Engineer: The target is the BRCT domain of DNA ligase from Vesicomyosocius okutanii. The site is mostly helical, with adjoining loops.

Target sequence: DKRIVFTGKMNCPRNEMKKHAKLVGIKVSTTISTKIDYLVIGSRVGQKKIQNAEKLGVVVMTEADYLSKITM

Starting nanobody: EVQLVESGGRLVRTGGSLRLSCAASGRTFGTFLSGWFRQAPGKEREVVAAILYDAGTIWHADFVKGRFTISRDNAKNTVYLQMNSLKPEDTAVYYCAAVRVSGTNTAKLRYWGQGTQVTVSS

Predicted structure:
Amino acid sequence: DKRIVFTGKMNCPRNEMKKHAKLVGIKVSTTISTKIDYLVIGSRVGQKKIQNAEKLGVVVMTEADYLSKITM
Amino acid sequence: EVQLVESGGRLVRTGGSLRLSCAASGRTFGTFLSGWFRQAPGKEREVVAAILYDAGTIWHADFVKGRFTISRDNAKNTVYLQMNSLKPEDTAVYYCAAVRVSGTNTAKLRYWGQGTQVTVSS
């Protein structure tokens, strides 16, 4: 199963995002590492954090992309 | 078994309004996402608006900028999308979707309607 990190300001409270992710079988971490498949970003995310995630092979997606993915 | 049926799509002029309806037949208990997606010709299906978990968090895509409003009437088992200030780029097939979790093993069940066409002319 996929492992993700949520970061930045999102419409949905973080605890609710984690709850919904667990319901669909997605593992949530708080630390970006090479073990992370996706970094789901909201607003107020520094470009340095995004670039560092990409250097680790982590795919960056928006909140909209995430919602689409869990529906598909 | 749940079936979702969209209605309300039609041809309108730029600046017009439409209300789309999505009626669910069958049990939607445990739904953690109800929402509207759209797909324009040659493009990927994209989320327009969603309600996460019952009457919880409402989410709208940036491209609607307060023009669209999602709502739900639980008594009628129906989800709506009020679309105002329509633009030609809103032309697409609009799909209703729901995701619920099975109570036995947290497996998710995904339901999609067959879509309703919205066409916005200049």
């Amino acid at each position: 199963d996929k492992r993700i990190v949520f970061t930045g300001k999102m419409n949905c409270p973080r605890n609710e995002m984690k709850k919904h992710a667990k319901l669909v079988g997605i593992k949530v971490s708080t630390t970006i590492s090479t073990k992370i498949d996706y970094l789901v970003i909201g607003s107020r995310v520094g470009q340095k954090k995004i670039q560092n995630a990409e250097k680790l092979g982590v795919v960056v997606m928006t909140e909209a992309d995430y919602l689409s993915k869990i529906t598909m | 078994e749940v079936q979702l049926v969209e209605s309300g799509g039609r041809l309108v002029r730029t600046g017009g309004s439409l209300r789309l309806s999505c009626a669910a037949s069958g049990r939607t208990f445990g739904t953690f996402l109800s929402g509207w997606f759209r797909q324009a010709p040659g493009k990927e299906r994209e989320v327009v608006a969603a309600i996460l978990y019952d009457a919880g968090t409402i989410w709208h895509a940036d491209f609607v900028k307060g023009r669209f409003t999602i709502s739900r009437d639980n008594a009628k088992n129906t989800v709506y999308l009020q679309m105002n200030s329509l633009k030609p780029e809103d032309t697409a097939v609009y799909y209703c979707a729901a995701v619920r979790v099975s109570g036995t093993n947290t497996a998710k069940l995904r339901y999609w309607g067959q879509g309703t066409q919205v066409t916005v002319s200049s």

Analyst: Every structure and outcome here is predicted, with no assay behind it. Numbering is sequential along each chain, not an antibody scheme.

Engineer: The first round makes binder mutations L52→F and T57→H in CDR2, and V101→I and R110→N in CDR3. L52 touches target C12 and H20, T57 target C12, and V101 target L23. R110 lies against target T71 and M72, hydrogen-bonding to their backbone. Positive, negative or null for affinity?

Analyst: Null, as predicted, so the start remains the running best. F52 adds target L67, H57 moves to target P13 and E16, I101 only grazes its partner, and N110 keeps the hydrogen bonds without the packing. Gains and losses may cancel.

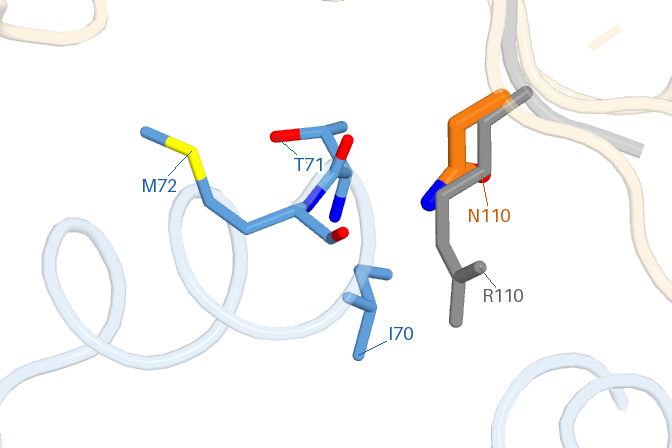
R110→N beside target I70, T71 and M72, with the old side chain gray, the new orange and the target blue. The close-ups each come from a single predicted structure, whose polar contacts are dashed; the text follows the consensus of the predictions, so the two can differ.

Engineer: CDR3's K108 rests on target V24. Does K108→P reduce the binder's hold?

Analyst: No, the predicted hold is about the same. Proline just brushes that valine, suggesting this packing contributes little.

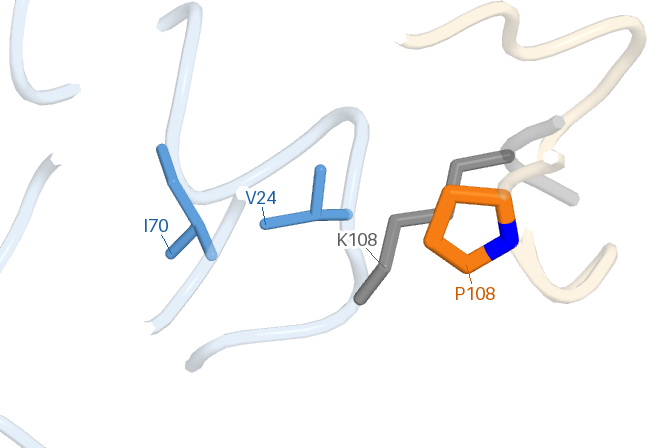
K108→P near target V24 and I70.

Engineer: Take T57→V, I58→P, V101→P and R110→N. I58 has no steady contact; the others touch target C12, L23, and T71 with M72, respectively. Would the complex be more or less stable?

Analyst: Less stable, by prediction. No reliable pose emerges. Prolines may distort the loops, but no single mutation can be blamed.

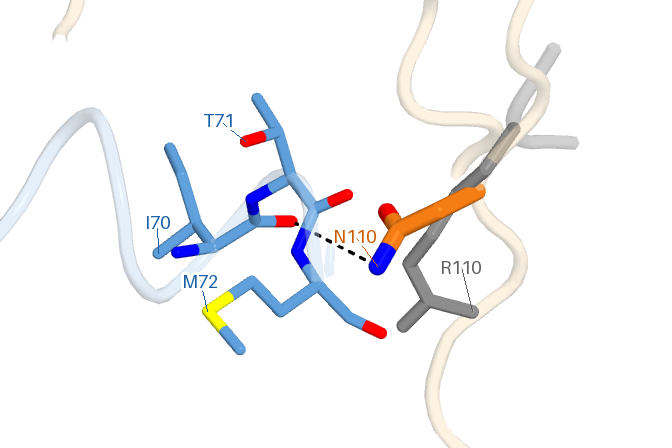
R110→N with target I70, T71 and M72.

Engineer: CDR2's W59 covers target N11, E63, A64 and L67. Does binding get worse or better with W59→L?

Analyst: Predicted binding is worse, and the placement is uncertain. Leucine probably cannot span the patch that tryptophan's broad ring covers.

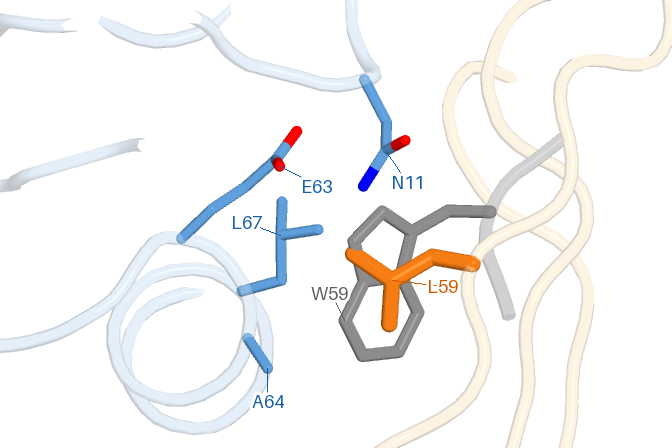
W59→L near target N11, E63, A64 and L67.

Engineer: L52 meets target C12 and H20. Is L52→I likely to strengthen binding?

Analyst: No, it is predicted to be neutral. Isoleucine keeps the same partners, as its similar size and greasiness would suggest.

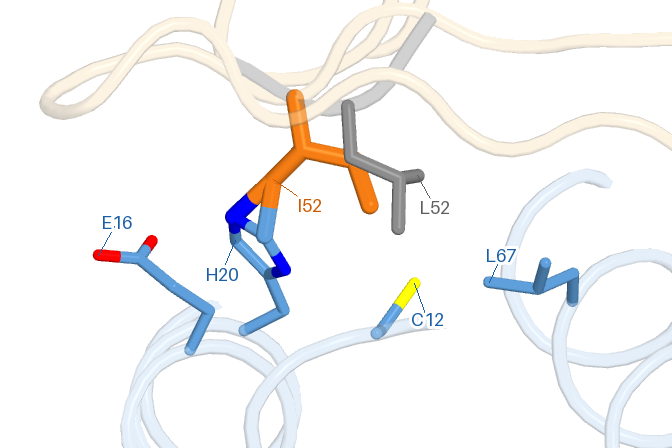
L52→I among target C12, E16, H20 and L67.

Engineer: T57 sits against target C12. Verdict on T57→S?

Analyst: Strongly beneficial in the predictions, and it becomes the running best. Serine keeps target C12 and adds E16. Binder Y53 now hydrogen-bonds to target E16 and touches H20, while W59 replaces L52 against target C12 and V101 loses its packing on target L23. Dropping threonine's methyl may let CDR2 settle closer.

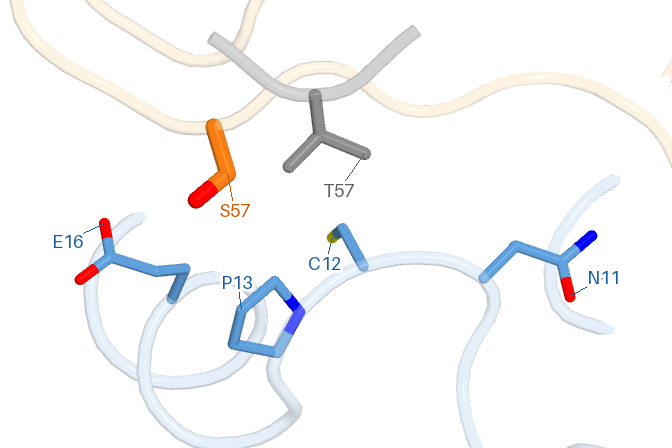
T57→S beside target N11, C12, P13 and E16.

Engineer: R110 now hydrogen-bonds to the backbone of target I70 and T71, and lies along T71 and M72. Rate R110→N alone for affinity.

Analyst: Predicted to be strongly negative, with no dependable pose. Arginine's reach probably helps secure the target's C-terminal end. Asparagine is tolerated in the first round's combination, so its cost seems to depend on the surrounding sequence.

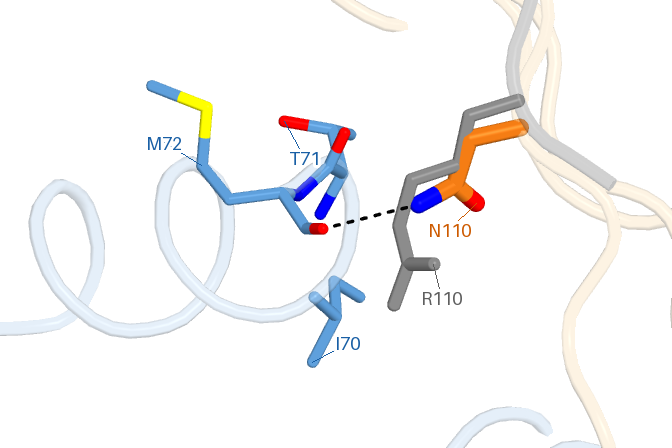
R110→N near target I70, T71 and M72.

Engineer: S57 touches target C12 and E16, V99 target T71, K108 target V24, and R110 the target's C-terminal end. Do S57→V, V99→K, K108→L and R110→H together reduce the hold?

Analyst: Yes, the predicted hold drops sharply, leaving no clear placement. Restoring a branched side chain at 57 or losing the arginine could be responsible, but neither is isolated.

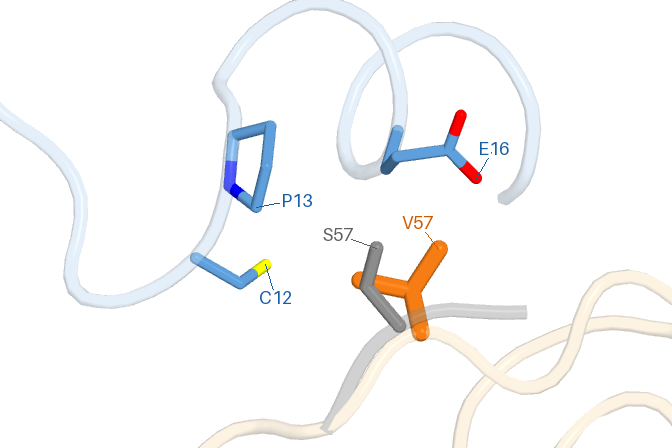
S57→V laid onto the earlier design's pose, near target C12, P13 and E16.

Engineer: If K108→F replaced the lysine against target V24, would the complex be more or less stable?

Analyst: Far less stable, as modelled. Phenylalanine touches target V24 and I70, and L52 and V101 gain packing, but hydrogen bonds vanish from F32's backbone to target H20 and from Y53 to target E16. The bulky ring may shift the binder.

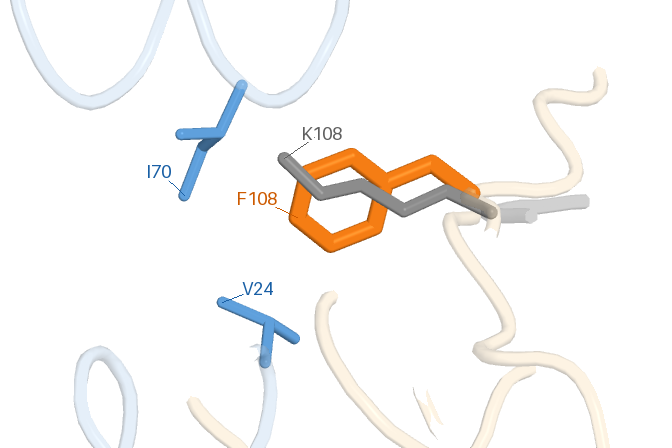
K108→F beside target V24 and I70.

Engineer: Besides that backbone bond, CDR1's F32 contacts target L23 and V24. Worse or better with F32→Y?

Analyst: Neither, by prediction. Those contacts persist, and V101 picks up target V24. The added hydroxyl apparently contributes little.

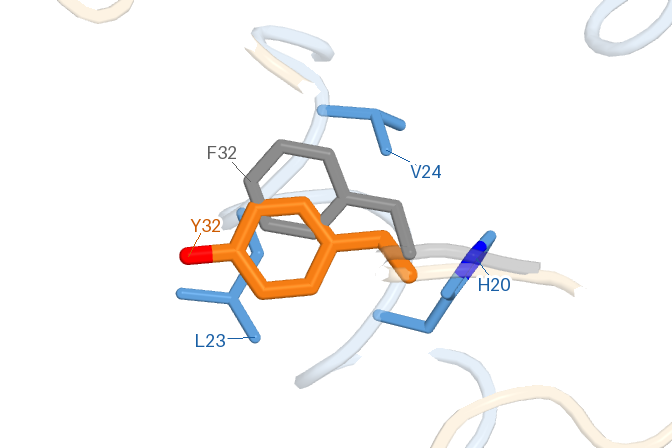
F32→Y near target H20, L23 and V24.

Engineer: CDR2's G56 makes no lasting target contact. Is G56→R likely to strengthen binding?

Analyst: No, it is expected to weaken it greatly, and no trustworthy pose results. Contacts don't explain this; the loop may need glycine's small size or backbone freedom.

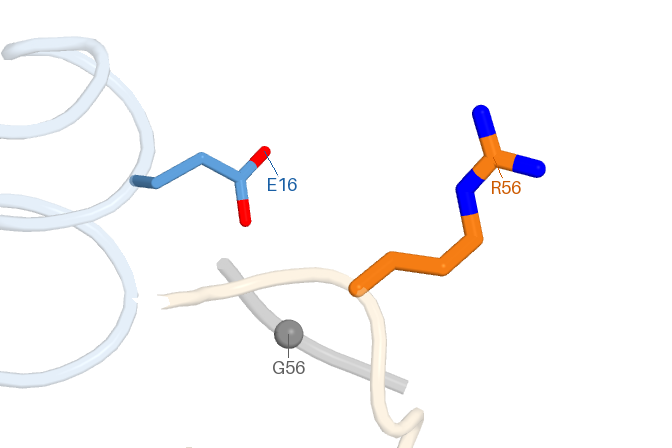
G56→R laid onto the earlier design's pose, near target E16.

Engineer: W59 now covers target N11, C12, E63, A64 and L67, and hydrogen-bonds to E63. Verdict on W59→R?

Analyst: Highly detrimental in the predictions, with the placement unresolved. Despite the nearby glutamate, positive charge seems no substitute for a broad aromatic face.

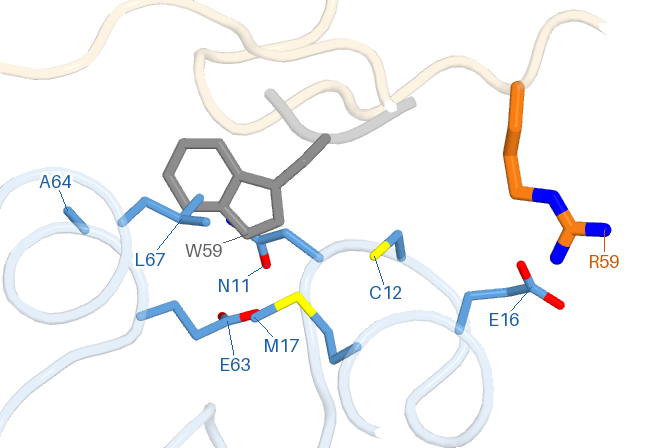
W59→R laid onto the earlier design's pose, near target residues including N11, C12, E63, A64 and L67.

Engineer: CDR2's I58 only grazes target N11 and C12. Rate I58→T for affinity.

Analyst: Positive, by prediction, and it joins the running best. Threonine makes equally faint contact, but L52 and Y53 now press against target E16, and L52's backbone hydrogen-bonds to target H20. The benefit is probably indirect, through the loop's shape.

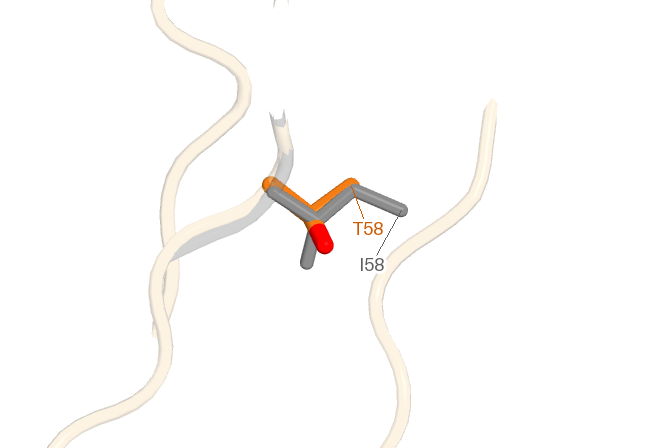
I58→T, with no target residue close enough to draw.

Engineer: R110 still bonds to the backbone of target I70 and T71, resting on T71 and M72. Does R110→V reduce the hold?

Analyst: Yes, the computed hold is much weaker, without a settled pose. Valine is short, and its side chain cannot donate hydrogen bonds, which plausibly explains the loss.

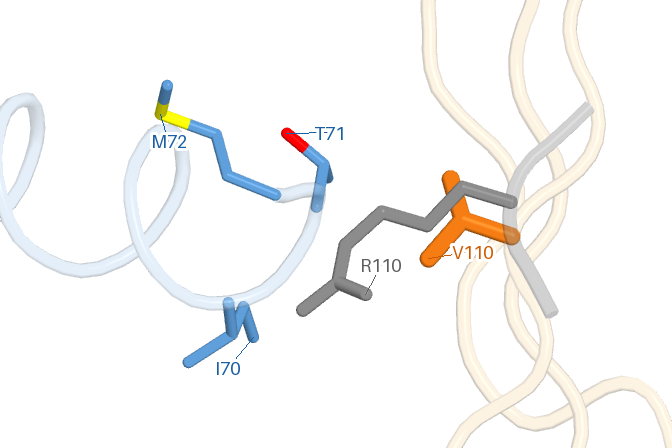
R110→V beside target I70, T71 and M72.

Engineer: Consider T31→I, F32→V, A55→V and V101→L. T31 and A55 lack steady contacts. F32 bonds to target H20 and rests on target L23 and V24, which V101 skims. More or less stable?

Analyst: More stable, as modelled, so all four enter the running best. V55 reaches target E16 and K19, V32 keeps phenylalanine's contacts, I31 stays clear, and L101 still skims. Binder L33 gains target H20 and I70, and D54 target L23. L52 loses its recently gained contacts, and Y53 its hydrogen bond. The new packing may outweigh that, though no mutation can be credited alone.

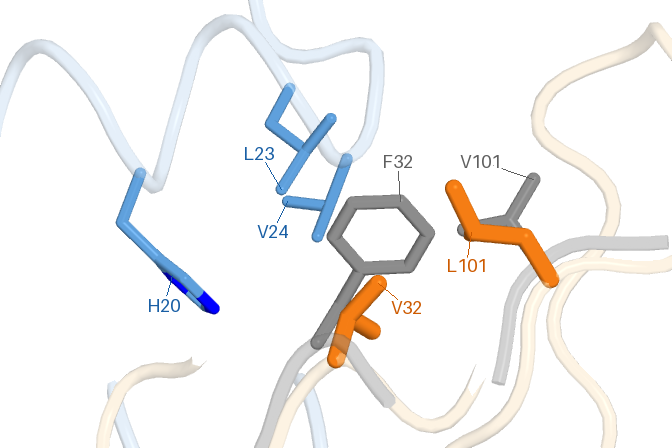
F32→V and V101→L near target H20, L23 and V24.

Engineer: With CDR2's V55 against target E16 and K19, does binding get worse or better with V55→T?

Analyst: Much worse, the predictions say. Threonine hydrogen-bonds to target E16 but leaves K19. Binder L52 loses target M17, and K65 its bond to target N11. Valine probably suits the hydrocarbon stems of those charged target side chains better than a hydroxyl does.

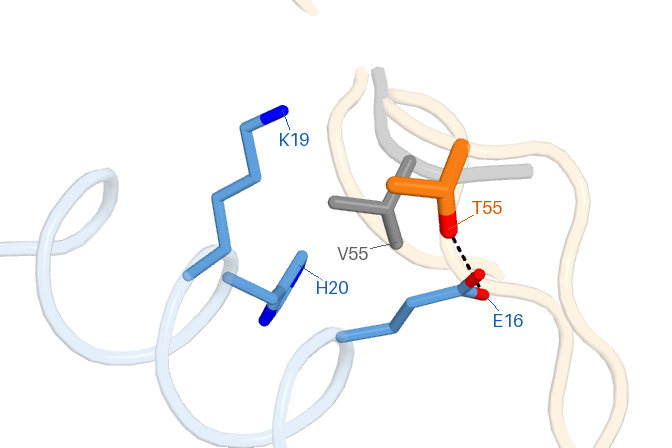
V55→T beside target E16, K19 and H20.

Engineer: K108 now both touches target V24 and bonds to its backbone. Is K108→L likely to strengthen binding?

Analyst: No, the expected effect is neutral. Leucine keeps the packing without the bond, while K65 loses its bond to target N11 and T106 leaves target G25. Lysine's charge appears dispensable.

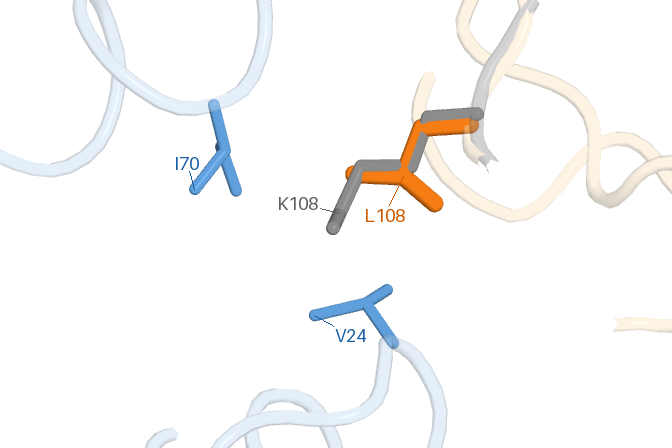
K108→L near target V24 and I70.

Engineer: CDR2's Y53 now only brushes target H20 and L23. Verdict on Y53→N?

Analyst: Neutral, by prediction. Asparagine makes no steady contact, and K65's bond to target N11 goes again. The ring seems to contribute little in this design.

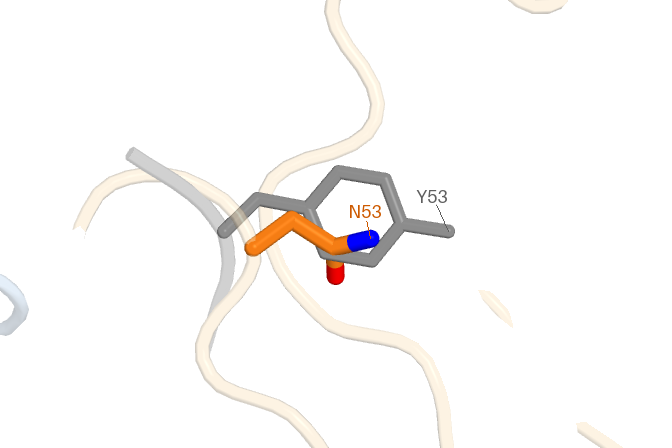
Y53→N, with no target residue near enough to show.

Engineer: Which design is best overall?

Analyst: The one carrying T31→I, F32→V, A55→V, T57→S, I58→T and V101→L, predicted to bind far better than the start.

Its sequence: EVQLVESGGRLVRTGGSLRLSCAASGRTFGIVLSGWFRQAPGKEREVVAAILYDVGSTWHADFVKGRFTISRDNAKNTVYLQMNSLKPEDTAVYYCAAVRLSGTNTAKLRYWGQGTQVTVSS

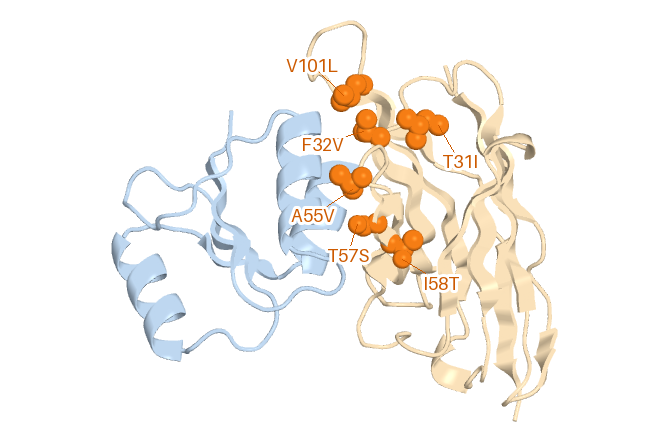
The whole final complex, target pale blue and binder pale orange, with side chains that differ from the start as orange spheres.

Engineer: What does this target want from a binder?

Analyst: The predictions favor tryptophan at binder position 59, bridging the target's N11 loop and E63 helix, and arginine at 110, bonding to the target's C-terminal backbone. Framework residues F37, R45 and W112 also contact that end, though no round varies them.

In CDR2, they favor glycine at 56, small serine at 57, threonine at 58, and nonpolar valine over threonine at 55. There is latitude at 53, and among hydrophobic side chains at 32 and 52. Position 108 tolerates proline or leucine.

They disfavor phenylalanine at 108, arginine at 56, leucine or arginine at 59, and shortening R110 alone. An added contact or hydrogen bond can still accompany weaker predicted binding when others are lost.